Side-chain choices for a minibinder against a NIPSNAP domain protein

The chemical problem at this site was to cover a patch of nonpolar side chains while also accommodating the charged residues and polar backbone around it. The target was a NIPSNAP domain-containing protein from Pseudomonadota, and an 86-residue helical minibinder faced a surface built from both helices and strands. All structures were computer models, and every effect on binding was predicted from them rather than measured.

Target sequence: MIIEKRTYTLHPGKTQEFLAIYEAEGLALHTKHLNMLGYFVSDIGPLNQVITMWGYKDMAERDELRAKLYAEPAWIAFGPKTTGYIQKMESMIMKPTSFSPIR

Starting binder: SSPADEARLDRAVRRFLREKKGFSGEEVEEFMRDAEEFSRRSRMVRRALDAALRAVAAGDLDEGAEVLVAHVEMARLDARYEGDPD

Here is the predicted structure of the unmutated complex.
């Protein structure tokens, strides 16, 4: 398994509104196609961040599943509702160690 | 997609950037260059472009512009992603 960690830095004070819109309109579509391993908000440390983790067999599966996600008209319609909240996006593709409980 | 729908989408995007995003003429031109580049290099933006053209073909110019602009903005934010904005 490979793991994609996505970190969004949001505008100050916008995290709860972003989460509400995501939960109401994006979450079901997202998890229908992708394997969510975790969805977190920063508490202490760097502020205004949402940190999410997604599991794939390999990069080929990532490409396939994301293609299916982006073929959903409702997912495409959802995108515009979130862009005003995001200052910065970061992504990292990771390999778990043999001792990781997620592997 | 038809050349007419592409031209209609282009005009709708430029209008949206000026009216809804407050872009200057220079900012609009820079955005359109990025949109063209990301449409070639990003599967996410390519799929969003296809969806925007379908919306334009159905007569919904505002939806088409909004969809494409949002995904180009996401690609811009992800510009430091390790060589692949998709």

At the start, binder helix 3 placed M44 against target Y70 and R47 against target A67 and Y70, while its R43 formed a salt bridge with target D63. On binder helix 4, E66 and A70 rested on target P80, H71 on target I76, M74 on target G79, T83 and M89, and L77 on target I86 and M89. Binder D78 paired with target R6, and the terminal D86 made a backbone hydrogen bond to target R62. Each mutation below was in the binder, and each mutant was built from and compared with the best design so far.

The first mutant was R47->N/A51->G, and predicted affinity fell. R47 had lain across target A67 and Y70, and A51 had grazed target I76, but the mutant could not be placed reliably. Asparagine has less reach than arginine and glycine tends to loosen a helix, so either mutation could have been responsible.

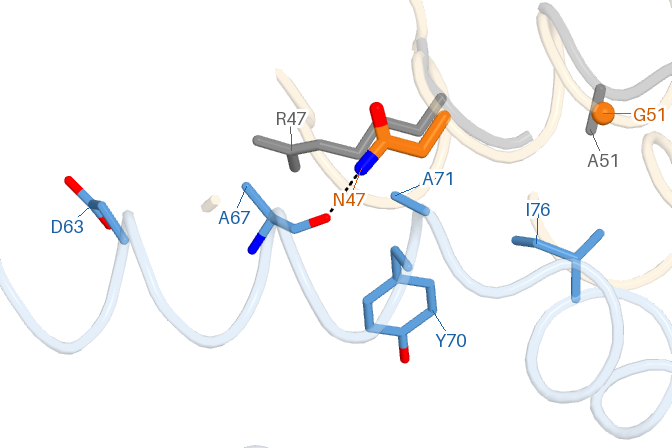
R47->N/A51->G near target D63, A67, Y70, A71 and I76, with old side chains in gray, new ones in orange and target residues in blue. Each close-up shows one of several predicted models, with close polar atoms joined by dashes; the description keeps to bonds found in a majority of the models.

With D86->W, computed binding went down. The aspartate had made the backbone hydrogen bond to target R62, whereas the tryptophan version had no dependable bound position. A large, uncharged ring may have been a poor substitute for an acid near target arginines.

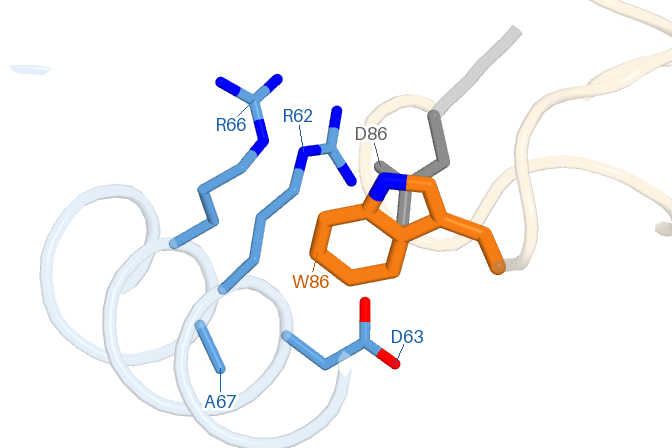
D86->W laid onto the earlier design's pose, with target R62, D63, R66 and A67.

D86->Y also had a negative predicted effect. The placement was again uncertain, so the fate of the bond to target R62 could not be read. Neither aromatic residue suited this chain end, though the contacts did not reveal why.

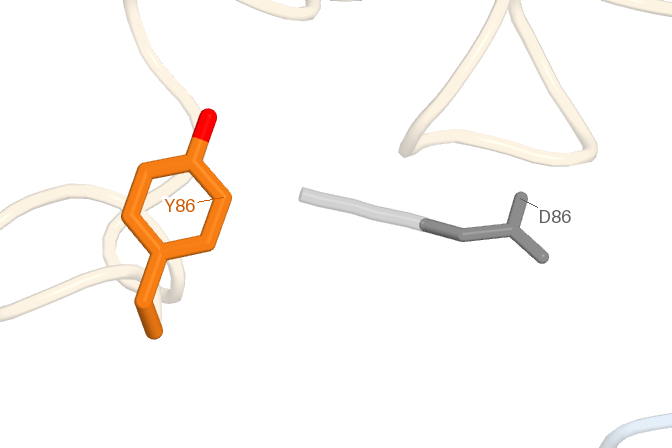
D86->Y laid onto the earlier design's pose, with no target residue close enough to draw.

L77->P was predicted to diminish binding. Leucine had nestled against target I86 and M89, and no convincing complex emerged with proline. Proline lacks the backbone NH that a helix uses for hydrogen bonding, so it probably distorted helix 4 as well as removing nonpolar surface.

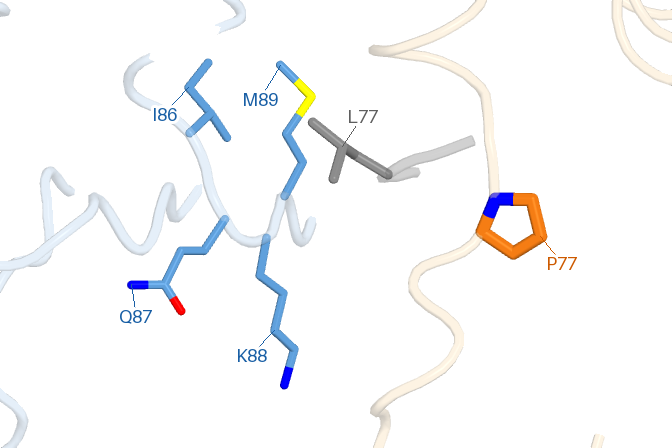
L77->P superimposed on the earlier pose, beside target I86, Q87, K88 and M89.

Predicted affinity fell with E66->F. Glutamate had leaned on target P80, while the mutant's position was unresolved. Aromatic rings often stack well on proline, but having one nearby was evidently not enough, and the lost charge may have mattered.

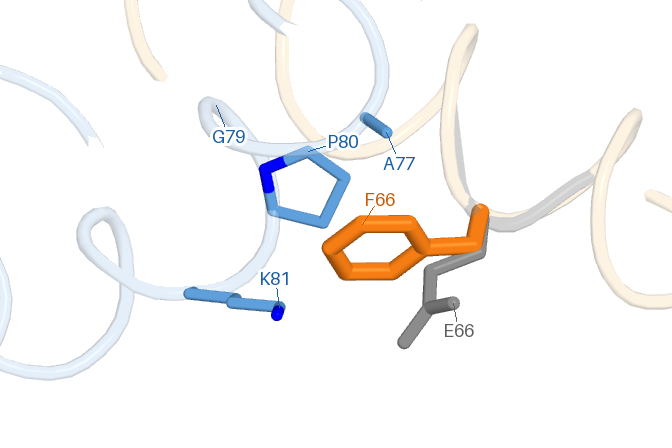
E66->F superimposed on the earlier pose, near target A77, G79, P80 and K81.

For H71->R, the predicted effect was negative. The histidine ring had sat against target I76, and the arginine version gave no trustworthy arrangement. A long, positively charged side chain was plausibly hard to accommodate beside that isoleucine.

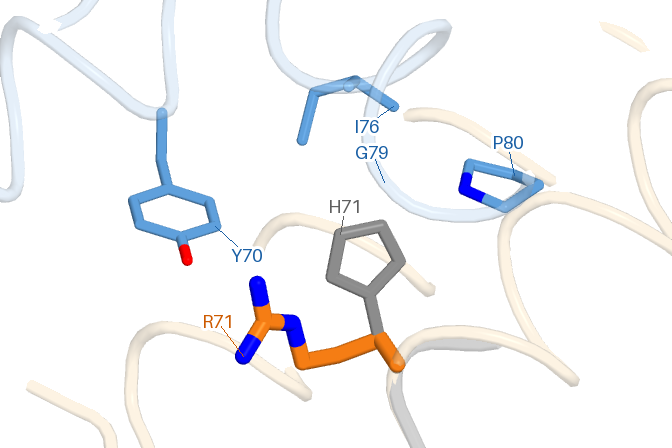
H71->R laid onto the earlier pose, with target Y70, I76, G79 and P80.

D78->V lowered computed binding. Valine could not reproduce the salt bridge to target R6, and the model no longer settled on a binding mode. Loss of the charge pair was the simplest explanation, although valine is also a mediocre helix former.

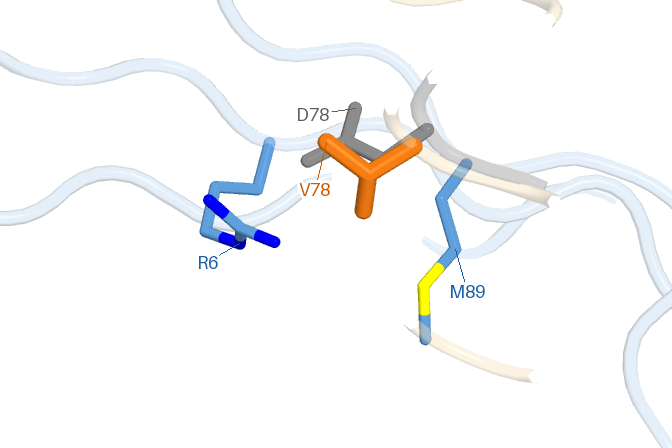
D78->V beside target R6 and M89.

After A70->I, predicted affinity dropped. Alanine had fitted against target P80, but the isoleucine mutant could not be positioned with confidence. The helix probably passed too close to the target here to admit a branched side chain.

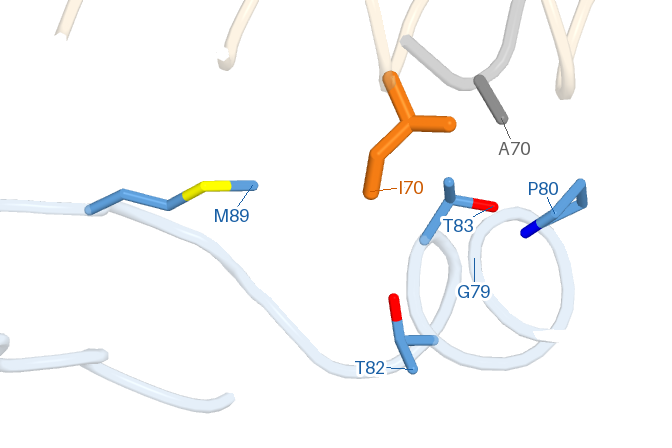
A70->I with target G79, P80, T82, T83 and M89.

H71->D was predicted to weaken binding. The contact with target I76 gave way to an uncertain complex, as it had with arginine. Since both charges fared poorly, this spot seemed to prefer a largely neutral ring. The starting sequence remained the best design so far.

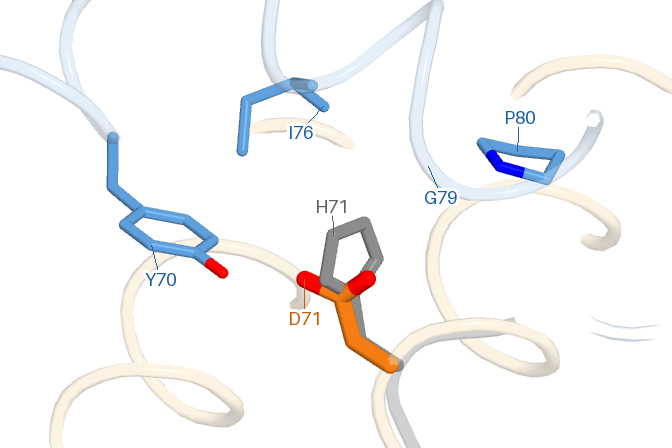
H71->D laid onto the earlier pose, with target Y70, I76, G79 and P80.

With Y81->D/E82->S, predicted affinity rose. Neither position held a consistent target contact before or after, although binder R47 gained a contact with target I76. The local contacts therefore did not explain the result. Smaller side chains may have let the end of helix 4 sit more comfortably, but neither mutation could be credited alone. Both were carried forward.

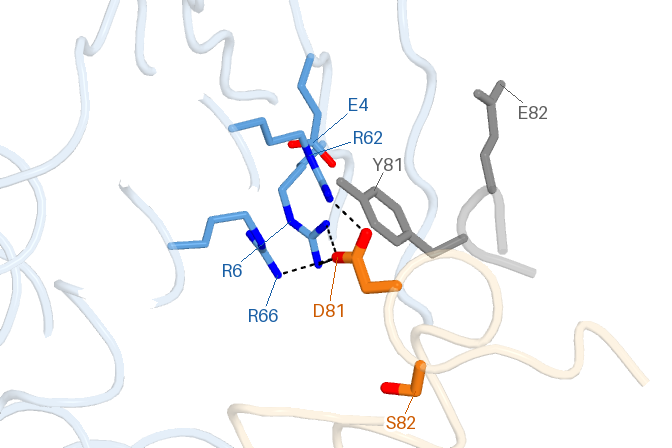
Y81->D/E82->S with the old binder laid onto the new pose, near target E4, R6, R62 and R66.

R43->H had a positive predicted effect and was kept. In the best design so far, R43 had been resting on target A67 without its original salt bridge, and histidine touched the same alanine. The gains appeared elsewhere: binder M74 met target G79, and binder S82 hydrogen-bonded to the backbone of target M89 and S91. The more compact residue on helix 3 may have allowed a shift that brought helix 4 against the target strand.

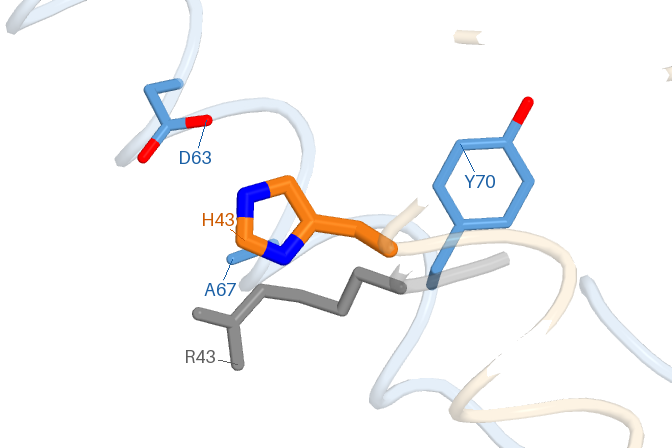
R43->H beside target D63, A67 and Y70.

R47->Y left computed binding about the same. Arginine had touched target Y70, A71 and I76, and tyrosine covered A67, Y70 and A71. Meanwhile, binder H71 lost a hydrogen bond to the backbone of target I76 and its contact with target P80. The tie suggested that a broad packing surface could stand in for arginine without its charge. R47 was retained.

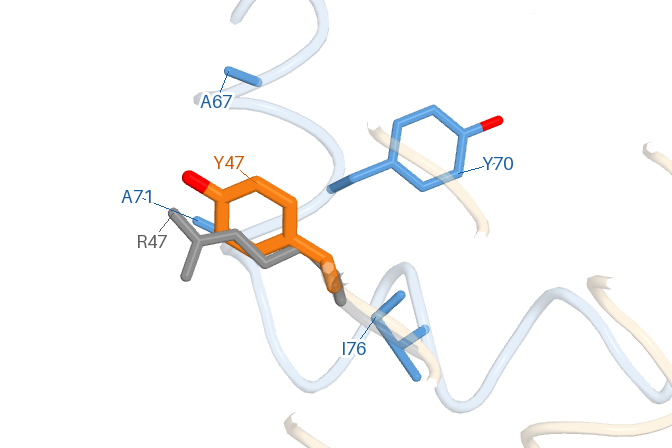
R47->Y with target A67, Y70, A71 and I76.

Computed binding went down with R80->Q. Arginine had donated a hydrogen bond to the backbone of target Q87, whereas glutamine found no lasting partner. Binder D81 and S82 also lost their bonds to the backbone of target M89. Glutamine can donate hydrogen bonds too, so it probably lacked the reach, and the wider losses suggested that these strand contacts supported one another.

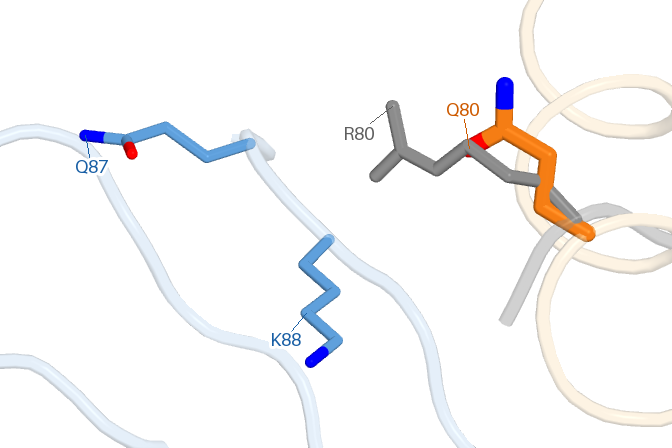
R80->Q near target Q87 and K88.

For V67->M/M74->H, predicted affinity fell steeply. V67 had only brushed target I76 and P80, while M74 had lain among target G79, T83 and M89, and the mutant had no reliable placement. Putting a rigid, polar ring where flexible methionine had fitted was a likely cause, but crowding at binder position 67 could not be excluded.

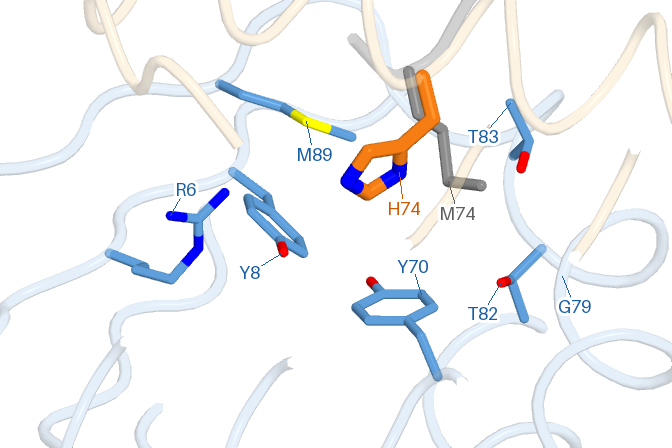
M74->H among target R6, Y8, Y70, G79, T82, T83 and M89.

A51->Y was predicted to boost binding greatly, and it was carried forward. Alanine had scarcely reached target I76, whereas tyrosine spread over P73, I76 and A77. Binder R47 lost target I76, and binder H71 lost its bond to that residue's backbone and its contact with target P80. Covering the nonpolar patch with a broad ring apparently outweighed those losses.

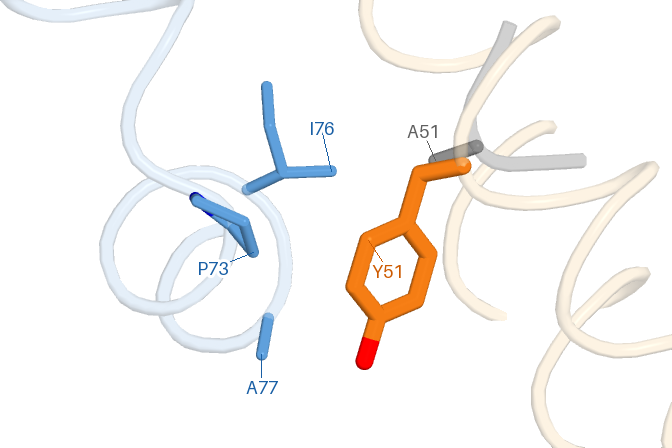
A51->Y beside target P73, I76 and A77.

The predicted effect of D86->S was roughly neutral, so aspartate stayed. Serine gave up the backbone hydrogen bond to target R62 and made no persistent contact in its place. That bond thus looked dispensable, at least in this background. The earlier tryptophan and tyrosine mutants may have suffered more from their bulk, or from being made in a less secure design.

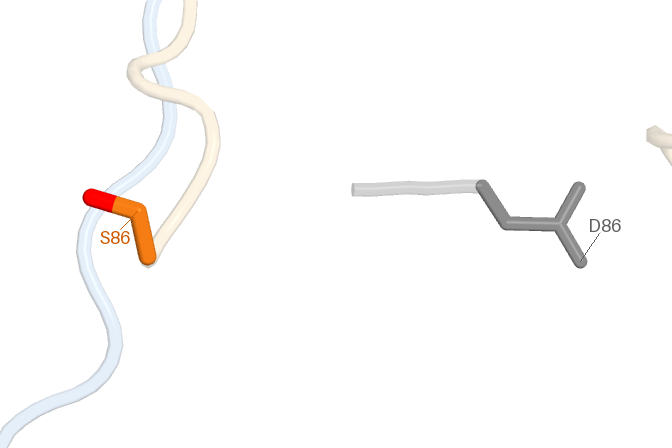
D86->S with the old binder laid onto the new pose and no target residue close enough to draw.

L77->E sent computed binding sharply down. Leucine had contacted target I86 and M89, while glutamate kept only M89 and added a hydrogen bond to its backbone. At the same time, binder R80 lost its bond to target Q87, and binder D81 and S82 lost theirs to target M89. A carboxylate at this nonpolar spot probably paid a price for shedding water and unsettled its neighbours, which the new bond could not repay.

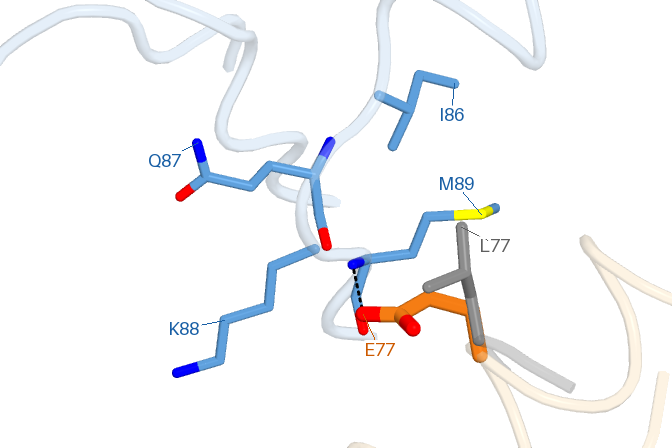
L77->E with target I86, Q87, K88 and M89.

Y51->R had a strongly negative predicted effect. Tyrosine had covered target P73, I76 and A77, but arginine touched only I76, and binder L77 lost target I86. Binder M74 gained target G79 and binder D86 formed a salt bridge with target R66, yet these did not compensate. With both alanine and arginine far behind tyrosine, the position seemed to need a broad, mostly nonpolar face more than mere length.

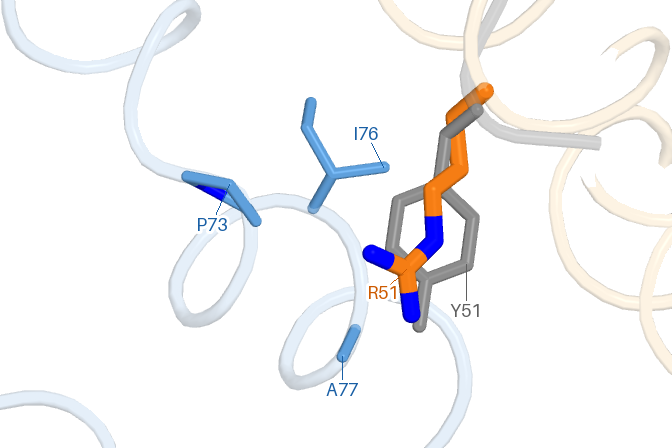
Y51->R beside target P73, I76 and A77.

The best design overall carried R43->H/A51->Y/Y81->D/E82->S. Its predicted binding was far better than that of the start, and its interface was modelled with confidence.

Final binder: SSPADEARLDRAVRRFLREKKGFSGEEVEEFMRDAEEFSRRSHMVRRALDYALRAVAAGDLDEGAEVLVAHVEMARLDARDSGDPD

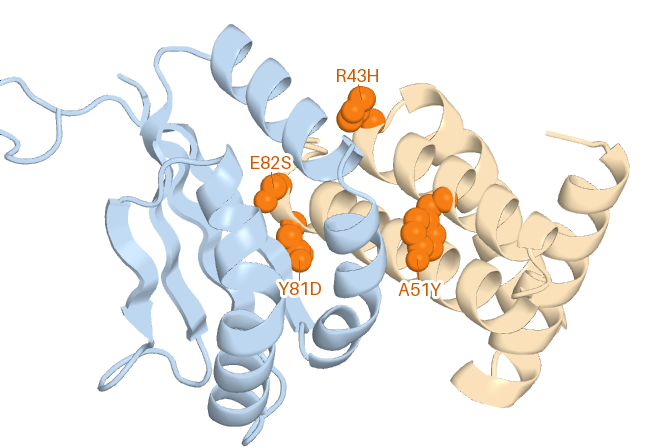
The whole final complex, with the target in pale blue, the binder in pale orange and the side chains that differ from the start as orange spheres.

Taken together, the predictions favored a binder that covered the target's nonpolar surface and hydrogen-bonded to the adjoining strand. On binder helix 3, that meant above all tyrosine at 51, over target P73, I76 and A77. Histidine was preferred to arginine at 43, and either arginine or tyrosine served at 47. Binder M44 also lay against target Y70 but was never varied.

On helix 4, the favored packing residues were a small alanine at 70, histidine at 71, leucine at 77 and probably methionine at 74, with glutamate preferred to phenylalanine at 66. The favored polar set was an aspartate at 78 for target R6, an arginine at 80 for the backbone of target Q87, and short polar residues at 81 and 82. In the final model, binder D81 lay along target K88, M89 and E90 and bonded to the M89 backbone, while binder S82 bonded to the backbone of target M89 and S91.

The predictions argued against putting proline or glutamate at binder position 77, either charge at 71, branched bulk at 70, valine at 78, glutamine at 80, arginine at 51 or a large aromatic at 86. They also disfavored giving up nonpolar coverage at 51 or 77, even when a new hydrogen bond or salt bridge appeared in exchange.